Student: The target is a DUF465 domain-containing protein from Pseudomonadota: MSHTPFELSEEFPEYAPLIQKMNKGDAHFQRLTEAYHTLNRYVHRAESDIEPTSHQYLEEMKVRRSHLKDEILQMLKTGSEKPESDTPSSENPSIHSDF

The starting nanobody is: QVQLVESGGGLVQAGGSLRLSCAASGRTLNIFQMGWYRQAPGKQRELVAAIGIFGSTKYGDFVKGRFTISRGNAKNTVYLQMNSLSVEDTAVYYCAAIIFRGIFDPVTNEDGVDYWGQGTQVTVSS

In silico complex, binder last:
């Protein structure tokens, strides 16, 4: 059976553009999504028997993947409800100050 | 939002032992590798010990088996047992939490540390 990794854009299709935006603008979000990708790839390899791992470790990886997914979802929900706060610009890199 | 609070530092005689604790408050540390770093006056901060999300450990070369990092089983707590202390171990010791990068081997450089503790002073008298 062919597999593809479970990508966040497939898990949260309505948030795919926001995921790309937040990955550029929020270093903490980026680290969460990179950790999710790392775990997801590892779970995939373990379930495909490419990298042997114990059943206990596999289950613990899945728990952590689920926690990352929930954290990411919560940030996406907050980001879609509050698109522009009144103090935005320092986290938008590249905005040249034009006075 | 994670706060890290170190405790257990203080003054100790050379050859003695000390146990540092780092307690985390906030939601969850199960996605963080944890570490201890130290900084002596005038020196760069350096790795003392790191522990990955599944318990694999790494130590700075100067440790030479004298220190042991561990996690509390049910808690967001990390310990550093320090034995055979010498004056050269005098420093501020910082707890650090890093969203993991690798599954097994913890990252040992301090770039990308997500949360630092305030630090606890360890002073070893001769």
């Amino acid at each position: 059976m062919s597999h593809t990794p479970f990508e966040l854009s497939e898990e949260f299709p309505e948030y795919a553009p926001l995921i790309q935006k937040m990955n550029k603008g929020d270093a903490h979000f980026q680290r969460l999504t990179e950790a999710y990708h790392t775990l997801n790839r590892y779970v995939h390899r373990a379930e495909s028997d490419i990298e042997p791992t114990s059943h206990q470790y596999l289950e613990e990886m899945k728990v952590r993947r689920s926690h990352l997914k929930d954290e990411i979802l919560q940030m996406l929900k907050t980001g879609s409800e509050k698109p522009e706060s009144d103090t935005p610009s320092s986290e938008n890199p590249s905005i040249h100050s034009d006075f | 939002q994670v706060q890290l609070v170190e405790s257990g530092g203080g003054l100790v005689q050379a050859g003695g032992s000390l146990r540092l604790s780092c307690a985390a408050s906030g939601r969850t540390l199960n996605i963080f590798q944890m570490g201890w770093y130290r900084q002596a006056p005038g020196k760069q901060r350096e790795l003392v010990a790191a522990i990955g999300i599944f318990g694999s450990t790494k130590y700075g070369d100067f440790v030479k088996g004298r220190f042991t990092i561990s996690r509390g089983n049910a808690k967001n707590t990390v310990y550093l047992q320090m034995n055979s202390l010498s004056v050269e171990d005098t420093a501020v010791y910082y707890c650090a939490a890093i969203i993991f990068r690798g599954i097994f081997d913890p990252v040992t450089n301090e770039d990308g540390v997500d949360y630092w503790g305030q630090g606890t002073q360890v002073t070893v008298s001769s």

All structures and binding effects here are predicted from modelled interfaces, not measured.

Numbering sequentially along each chain, the first trial changes binder isoleucine 31 to glutamine and isoleucine 99 to glutamate. Ile31 touches target Leu68, and Ile99 touches target His28, Arg31 and Leu32. Do we lose predicted affinity?

Tutor: Yes, it falls sharply, and no reliable binding arrangement emerges. Polar side chains probably suit these partly hydrophobic patches poorly.

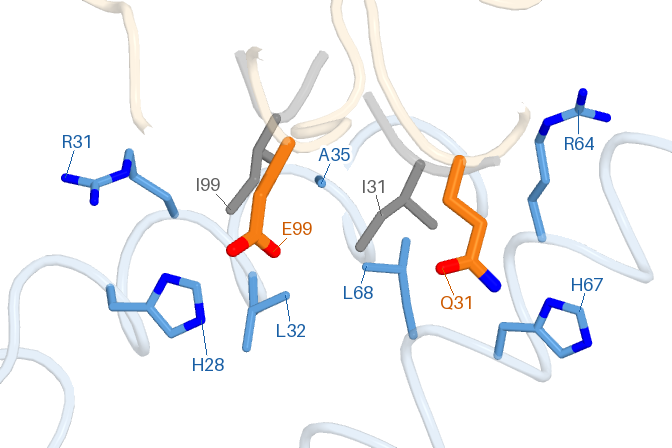
Isoleucine 31 to glutamine and isoleucine 99 to glutamate near target Arg31, Leu32 and Leu68, with old side chains gray, new ones orange and target residues blue. Here and below, any dashes link polar atoms that lie close in one sampled model; only those that persist from model to model count as bonds in the text.

Student: Binder Arg101 lies against target Arg31. Does arginine 101 to alanine tighten or loosen the modelled complex?

Tutor: It loosens it greatly, leaving the placement uncertain. Arginine's packing may outweigh the repulsion between like charges.

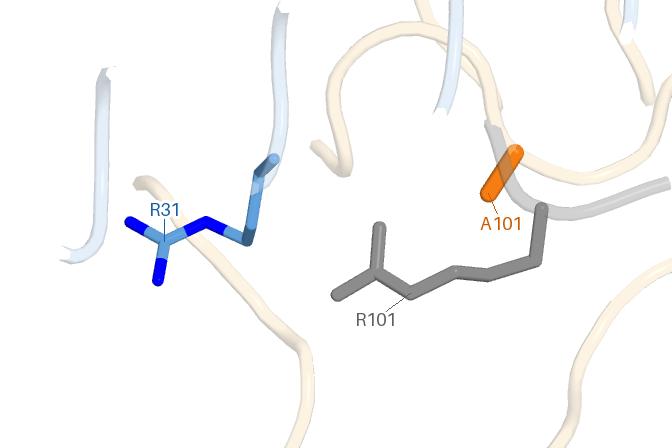
Arginine 101 to alanine beside target Arg31.

Student: Binder Arg27 grazes target Glu71, and Ile103 rests on target Thr38, Leu39 and Tyr42. Is complex formation favoured by arginine 27 to histidine with isoleucine 103 to tryptophan?

Tutor: It is predicted to be disfavoured, with no dependable structure. Tryptophan may be too bulky, but either substitution could be responsible.

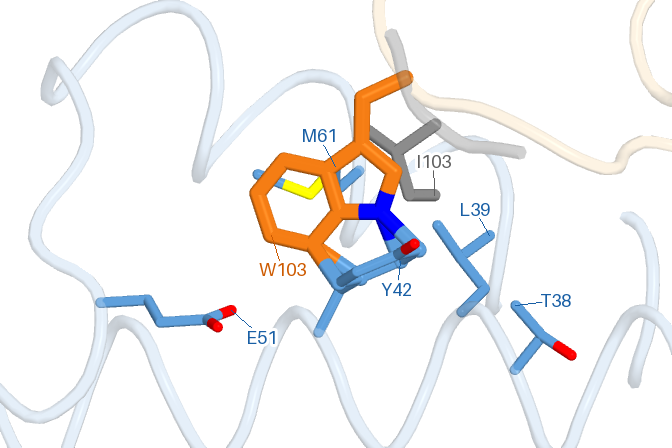
Isoleucine 103 to tryptophan near target Thr38, Leu39 and Tyr42.

Student: Binder Phe100 contacts target Ala35, Leu39 and Leu68. Does phenylalanine 100 to tyrosine improve affinity?

Tutor: No, predicted affinity drops steeply, and the fit becomes uncertain. This nonpolar patch probably offers the added hydroxyl no partner.

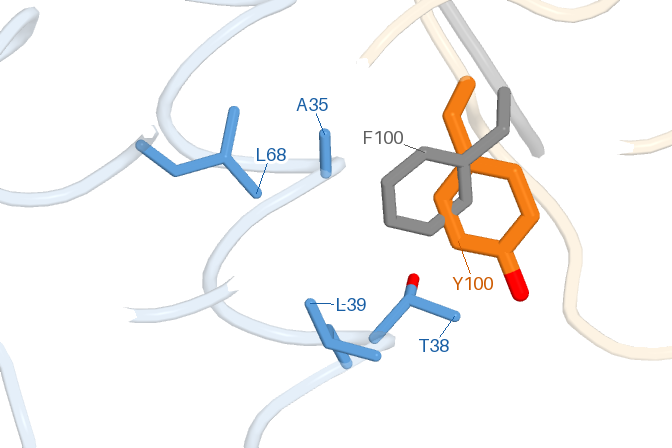
Phenylalanine 100 to tyrosine near target Ala35, Leu39 and Leu68.

Student: If we change isoleucine 31 to phenylalanine, beside target Leu68, and isoleucine 103 to aspartate, beside target Thr38, Leu39 and Tyr42, do we lose affinity?

Tutor: Yes, computed affinity falls heavily, without a credible complex. Burying aspartate's charge could be costly, though its effect is not isolated.

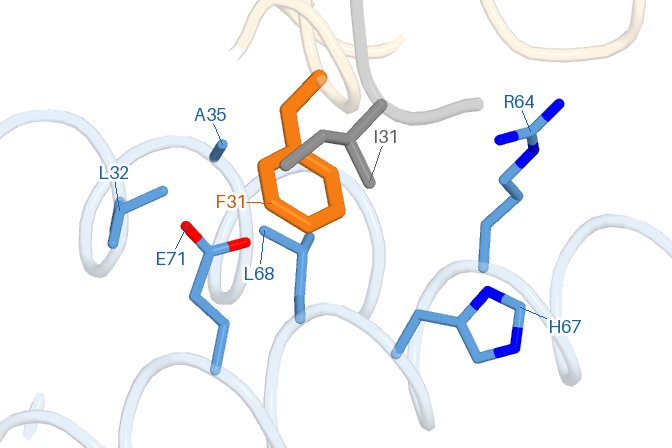
Isoleucine 31 to phenylalanine near target His67 and Leu68.

Student: Does isoleucine 99 to glutamate alone, against target His28, Arg31 and Leu32, tighten or loosen the modelled complex?

Tutor: It loosens it greatly, with no clear placement. Hydrophobic packing apparently matters more here than a possible charge pair with target Arg31.

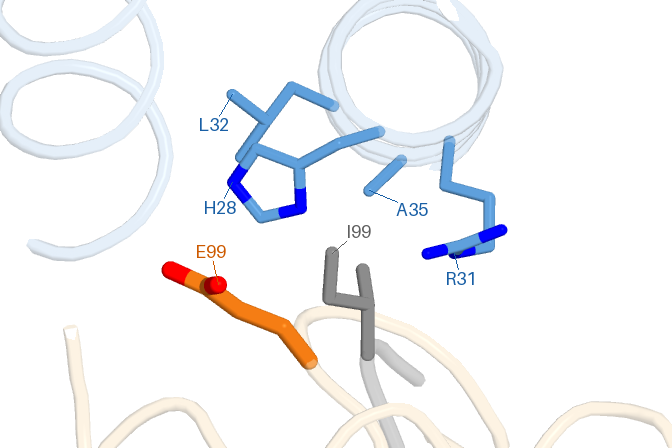
Isoleucine 99 to glutamate near target His28, Arg31 and Leu32.

Student: In CDR2, binder Phe54 touches target Tyr57, Glu60, Met61 and Arg64. Is complex formation favoured by phenylalanine 54 to methionine?

Tutor: It is favoured in the prediction, and this becomes the current lead. Met54 touches just Tyr57 and Met61 on the target, so a flexible chain may simply fit better than a rigid ring.

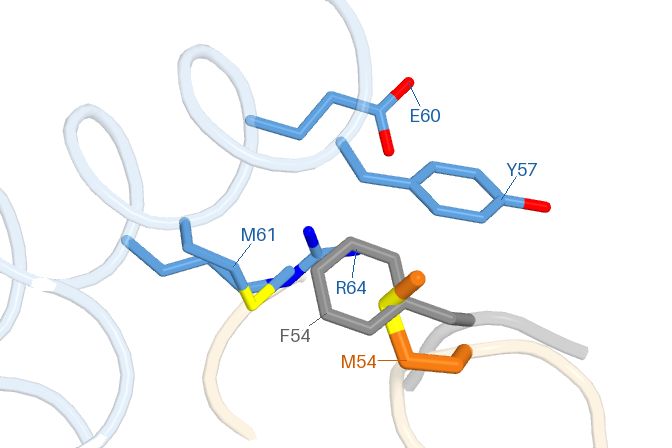
Phenylalanine 54 to methionine near target Tyr57 and Met61.

Student: Binder Ile31 touches target Leu68, while Asp114 hydrogen-bonds to target His28 and forms a salt bridge with target Arg31. Does isoleucine 31 to tyrosine with aspartate 114 to proline improve affinity?

Tutor: No, expected affinity drops sharply, and the arrangement is unresolved. Proline cannot replace those polar bonds, and tyrosine may crowd its site.

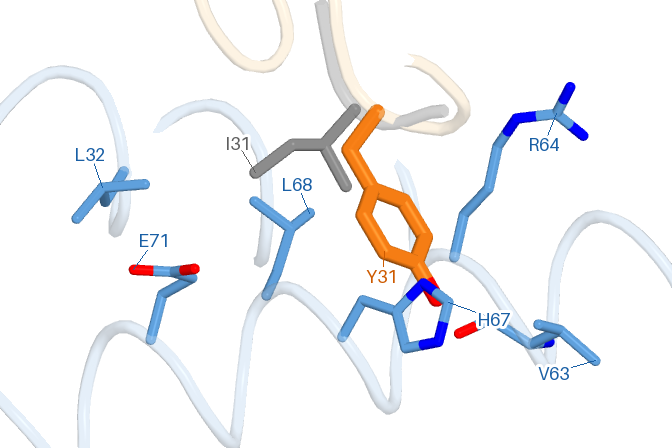
Isoleucine 31 to tyrosine near target His67 and Leu68.

Student: In the current lead, Arg101 only brushes target Arg31 and Thr38. If we retry arginine 101 to alanine, do we lose affinity?

Tutor: Yes, predicted affinity falls. Ala101 makes no lasting contact and the binder shifts, gaining packing at Met54 and Phe100 but losing it at Arg27 and Asn30. Arginine may help orient the binder.

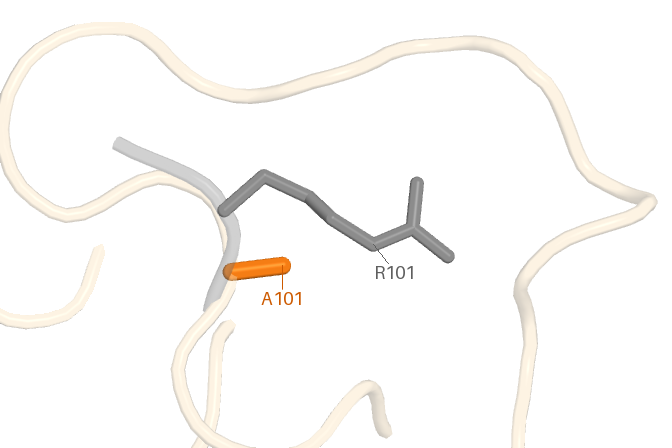
Arginine 101 to alanine, with no target residue near enough to draw.

Student: Next come isoleucine 31 to leucine, at target Leu68, and aspartate 114 to threonine, at target His28 and Arg31. Does the modelled complex tighten or loosen?

Tutor: It tightens, and both join the current lead. Leu31 reaches target His67, Leu68 and Glu71, while Thr114 hydrogen-bonds to target Arg31. The binder shifts, gaining a backbone hydrogen bond from Ile99 to target Arg31 and losing one from Ile53 to target Arg64. Leucine's different branching may suit this helix.

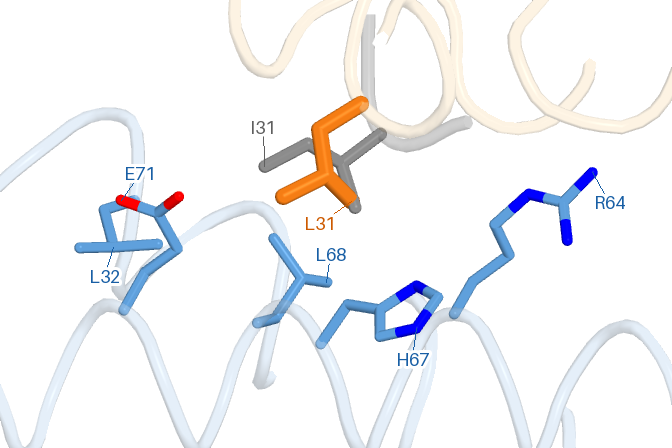
Isoleucine 31 to leucine near target His67, Leu68 and Glu71.

Student: Binder Met54 now touches target Tyr57, Glu60, Met61 and Arg64, and Ile98 skims target Arg31. Is complex formation favoured by methionine 54 to phenylalanine with isoleucine 98 to arginine?

Tutor: It is strongly disfavoured in the model, with no trustworthy fit. The ring has already fared worse than methionine, and the new arginine may repel target Arg31.

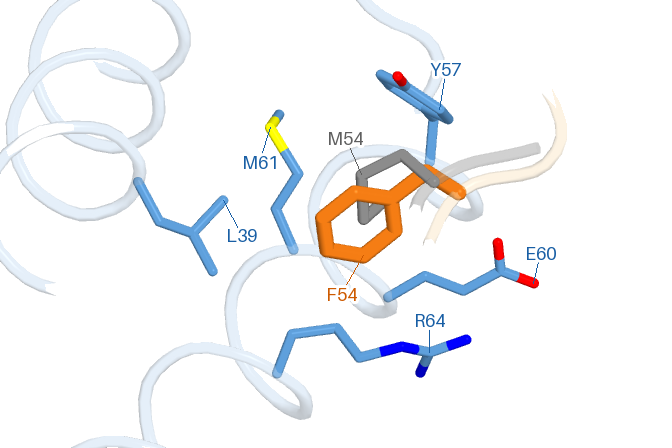
Methionine 54 to phenylalanine near target Tyr57 and Met61.

Student: Binder Ile99 touches target His28 and bonds through its backbone to target Arg31. Binder Arg101 touches that arginine too and forms a salt bridge with target Glu34. Does isoleucine 99 to leucine with arginine 101 to alanine improve affinity?

Tutor: No, predicted affinity plunges, leaving the geometry uncertain. Losing the salt bridge probably hurts, and leucine may add to the cost.

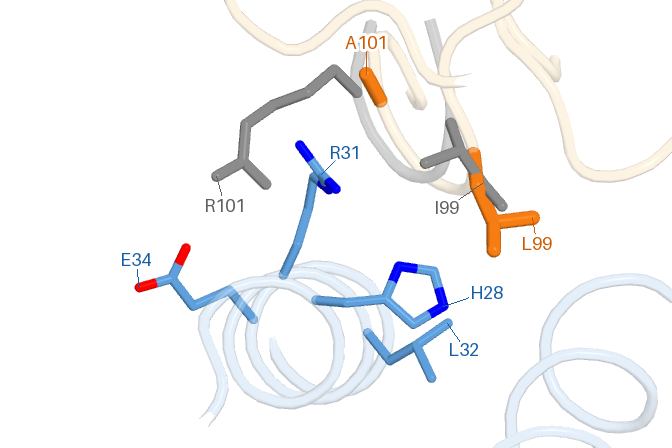
Isoleucine 99 to leucine and arginine 101 to alanine near target His28, Arg31 and Glu34.

Student: If we change leucine 31 to isoleucine, at target His67, Leu68 and Glu71, and isoleucine 99 to leucine, at target His28 and Arg31, do we lose affinity?

Tutor: Yes, computed affinity falls greatly. The binder sits differently, with Ile31 on target Ala35, Thr38, Leu39 and Tyr42, and Leu99 on target Tyr57, Met61 and Arg64. These side chains are isomers, so shape seems to matter beyond hydrophobicity.

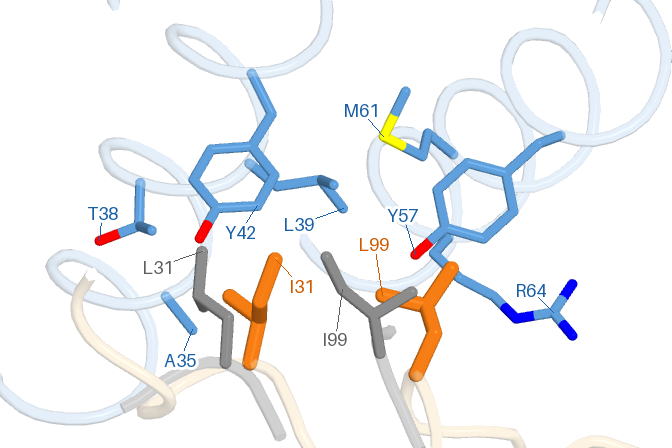
Leucine 31 to isoleucine and isoleucine 99 to leucine near target Leu39, Tyr42, Tyr57 and Met61.

Student: Binder Arg101 meets target Arg31 and Glu34, and Phe104 covers target Thr38, Leu39, Tyr42 and Met61. Does arginine 101 to lysine with phenylalanine 104 to isoleucine tighten or loosen the modelled complex?

Tutor: It loosens it. Lys101 still touches target Arg31 but lacks the salt bridge, and Ile104 reaches only target Tyr42. Either loss could explain this.

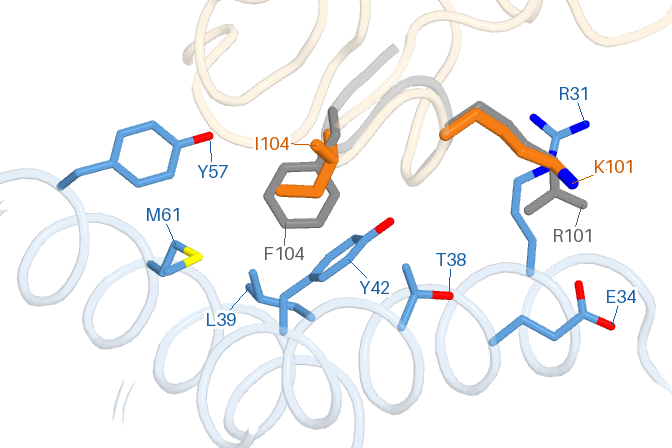
Arginine 101 to lysine and phenylalanine 104 to isoleucine near target Arg31, Glu34 and Tyr42.

Student: Is complex formation favoured by leucine 31 to isoleucine alone, where leucine touches target His67, Leu68 and Glu71?

Tutor: It is predicted to be disfavoured. Ile31 keeps only target Leu68, and the binder shifts, losing its Ile99 backbone bond. This suggests leucine itself contributes to the earlier gain.

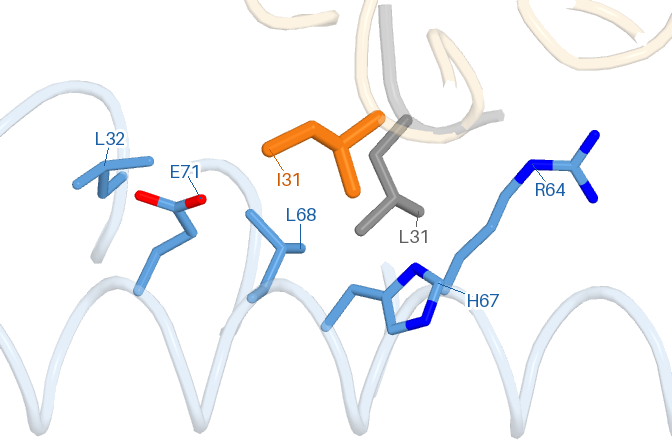
Leucine 31 to isoleucine near target His67, Leu68 and Glu71.

Student: Binder Asn30 hydrogen-bonds to target His67 and, through its backbone, to target Arg64, which binder Ile53 also touches. Does asparagine 30 to aspartate with isoleucine 53 to tryptophan improve affinity?

Tutor: Yes, predicted affinity improves, and both enter the current lead. Asp30 keeps those bonds, while Trp53 lies against target Arg64 and Leu68 and makes a backbone hydrogen bond to that arginine. The broad ring or the negative charge near arginine could help, but neither is tested alone.

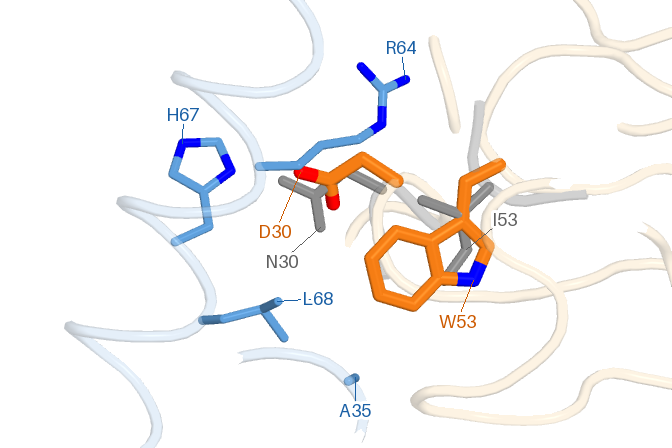
Asparagine 30 to aspartate and isoleucine 53 to tryptophan near target Arg64, His67 and Leu68.

Student: Binder Phe100 now touches target His28, Arg31, Leu32 and Leu68. If we change phenylalanine 100 to leucine, do we lose affinity?

Tutor: Yes, modelled affinity falls. Leu100 retains only target Arg31 and Leu32, and binder Ile99 and Arg101 lose packing too. Leucine seems too small to span the patch.

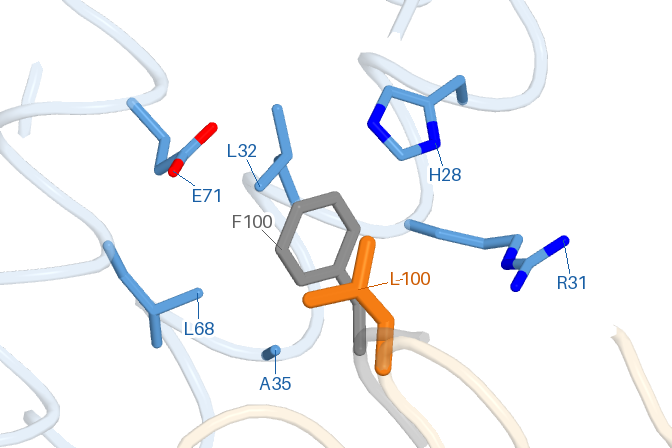
Phenylalanine 100 to leucine near target His28, Arg31, Leu32 and Leu68.

Student: What about phenylalanine 100 to threonine, at that same patch, with phenylalanine 104 to serine, at target Thr38, Tyr42, Tyr57 and Met61? Does the computed complex tighten or loosen?

Tutor: It loosens greatly, with no convincing arrangement. Small polar side chains probably cannot replace the rings' packing.

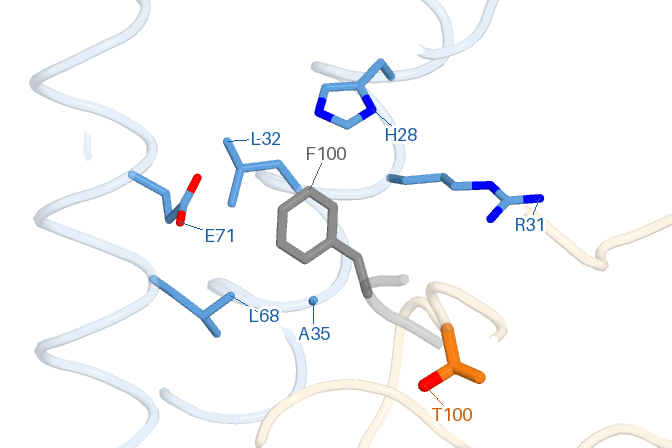
Phenylalanine 100 to threonine near target His28, Leu32 and Leu68.

Student: Is complex formation favoured by methionine 54 to glutamine, at target Tyr57, Glu60, Met61 and Arg64, with phenylalanine 100 to leucine, at the patch around target Leu32?

Tutor: It is strongly disfavoured in the prediction, and the placement is unreliable. Leucine alone costs less, suggesting that glutamine's polar amide adds a penalty.

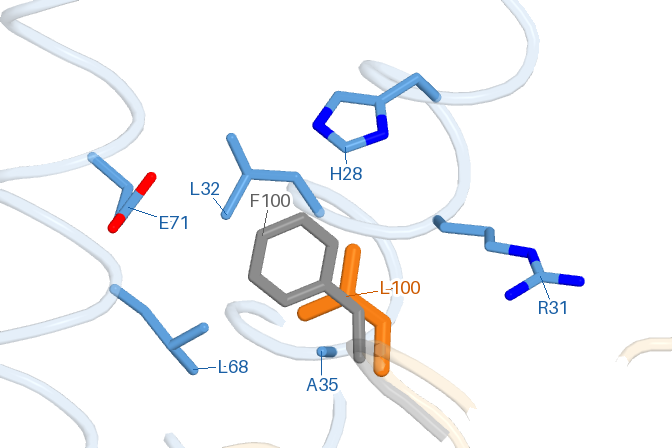
Phenylalanine 100 to leucine near target Arg31, Leu32 and Leu68.

Student: Which design is best overall?

Tutor: The current lead, carrying Asp30, Leu31, Trp53, Met54 and Thr114, is predicted to bind far better than the start, with a confidently modelled interface: QVQLVESGGGLVQAGGSLRLSCAASGRTLDLFQMGWYRQAPGKQRELVAAIGWMGSTKYGDFVKGRFTISRGNAKNTVYLQMNSLSVEDTAVYYCAAIIFRGIFDPVTNEDGVTYWGQGTQVTVSS

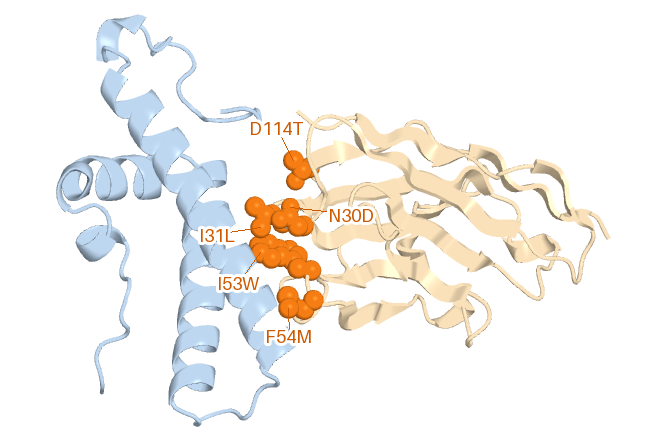
The final complex, with the target pale blue, the binder pale orange and substituted side chains as orange spheres.

Student: What does this target want from a binder?

Tutor: The predictions favour closely fitted hydrophobic side chains across its helices. In CDR3, that means Ile99 by target His28, Phe100 spanning target Leu32 and Leu68, Ile103 on target Leu39, and Phe104 on target Tyr42 and Met61. In CDR1 and CDR2, they favour Leu31 against target His67 and Leu68, flexible Met54 against target Tyr57 and Met61, and Asp30 together with Trp53 around target Arg64. Binder Arg101 and Thr114 add polar links to target Glu34 and Arg31, respectively.

They argue against glutamate at binder position 99, a hydroxyl or smaller side chain at 100, and alanine at 101. Polar replacements at 31, 54, 103 and 104 also look unpromising, though that evidence comes only from paired substitutions.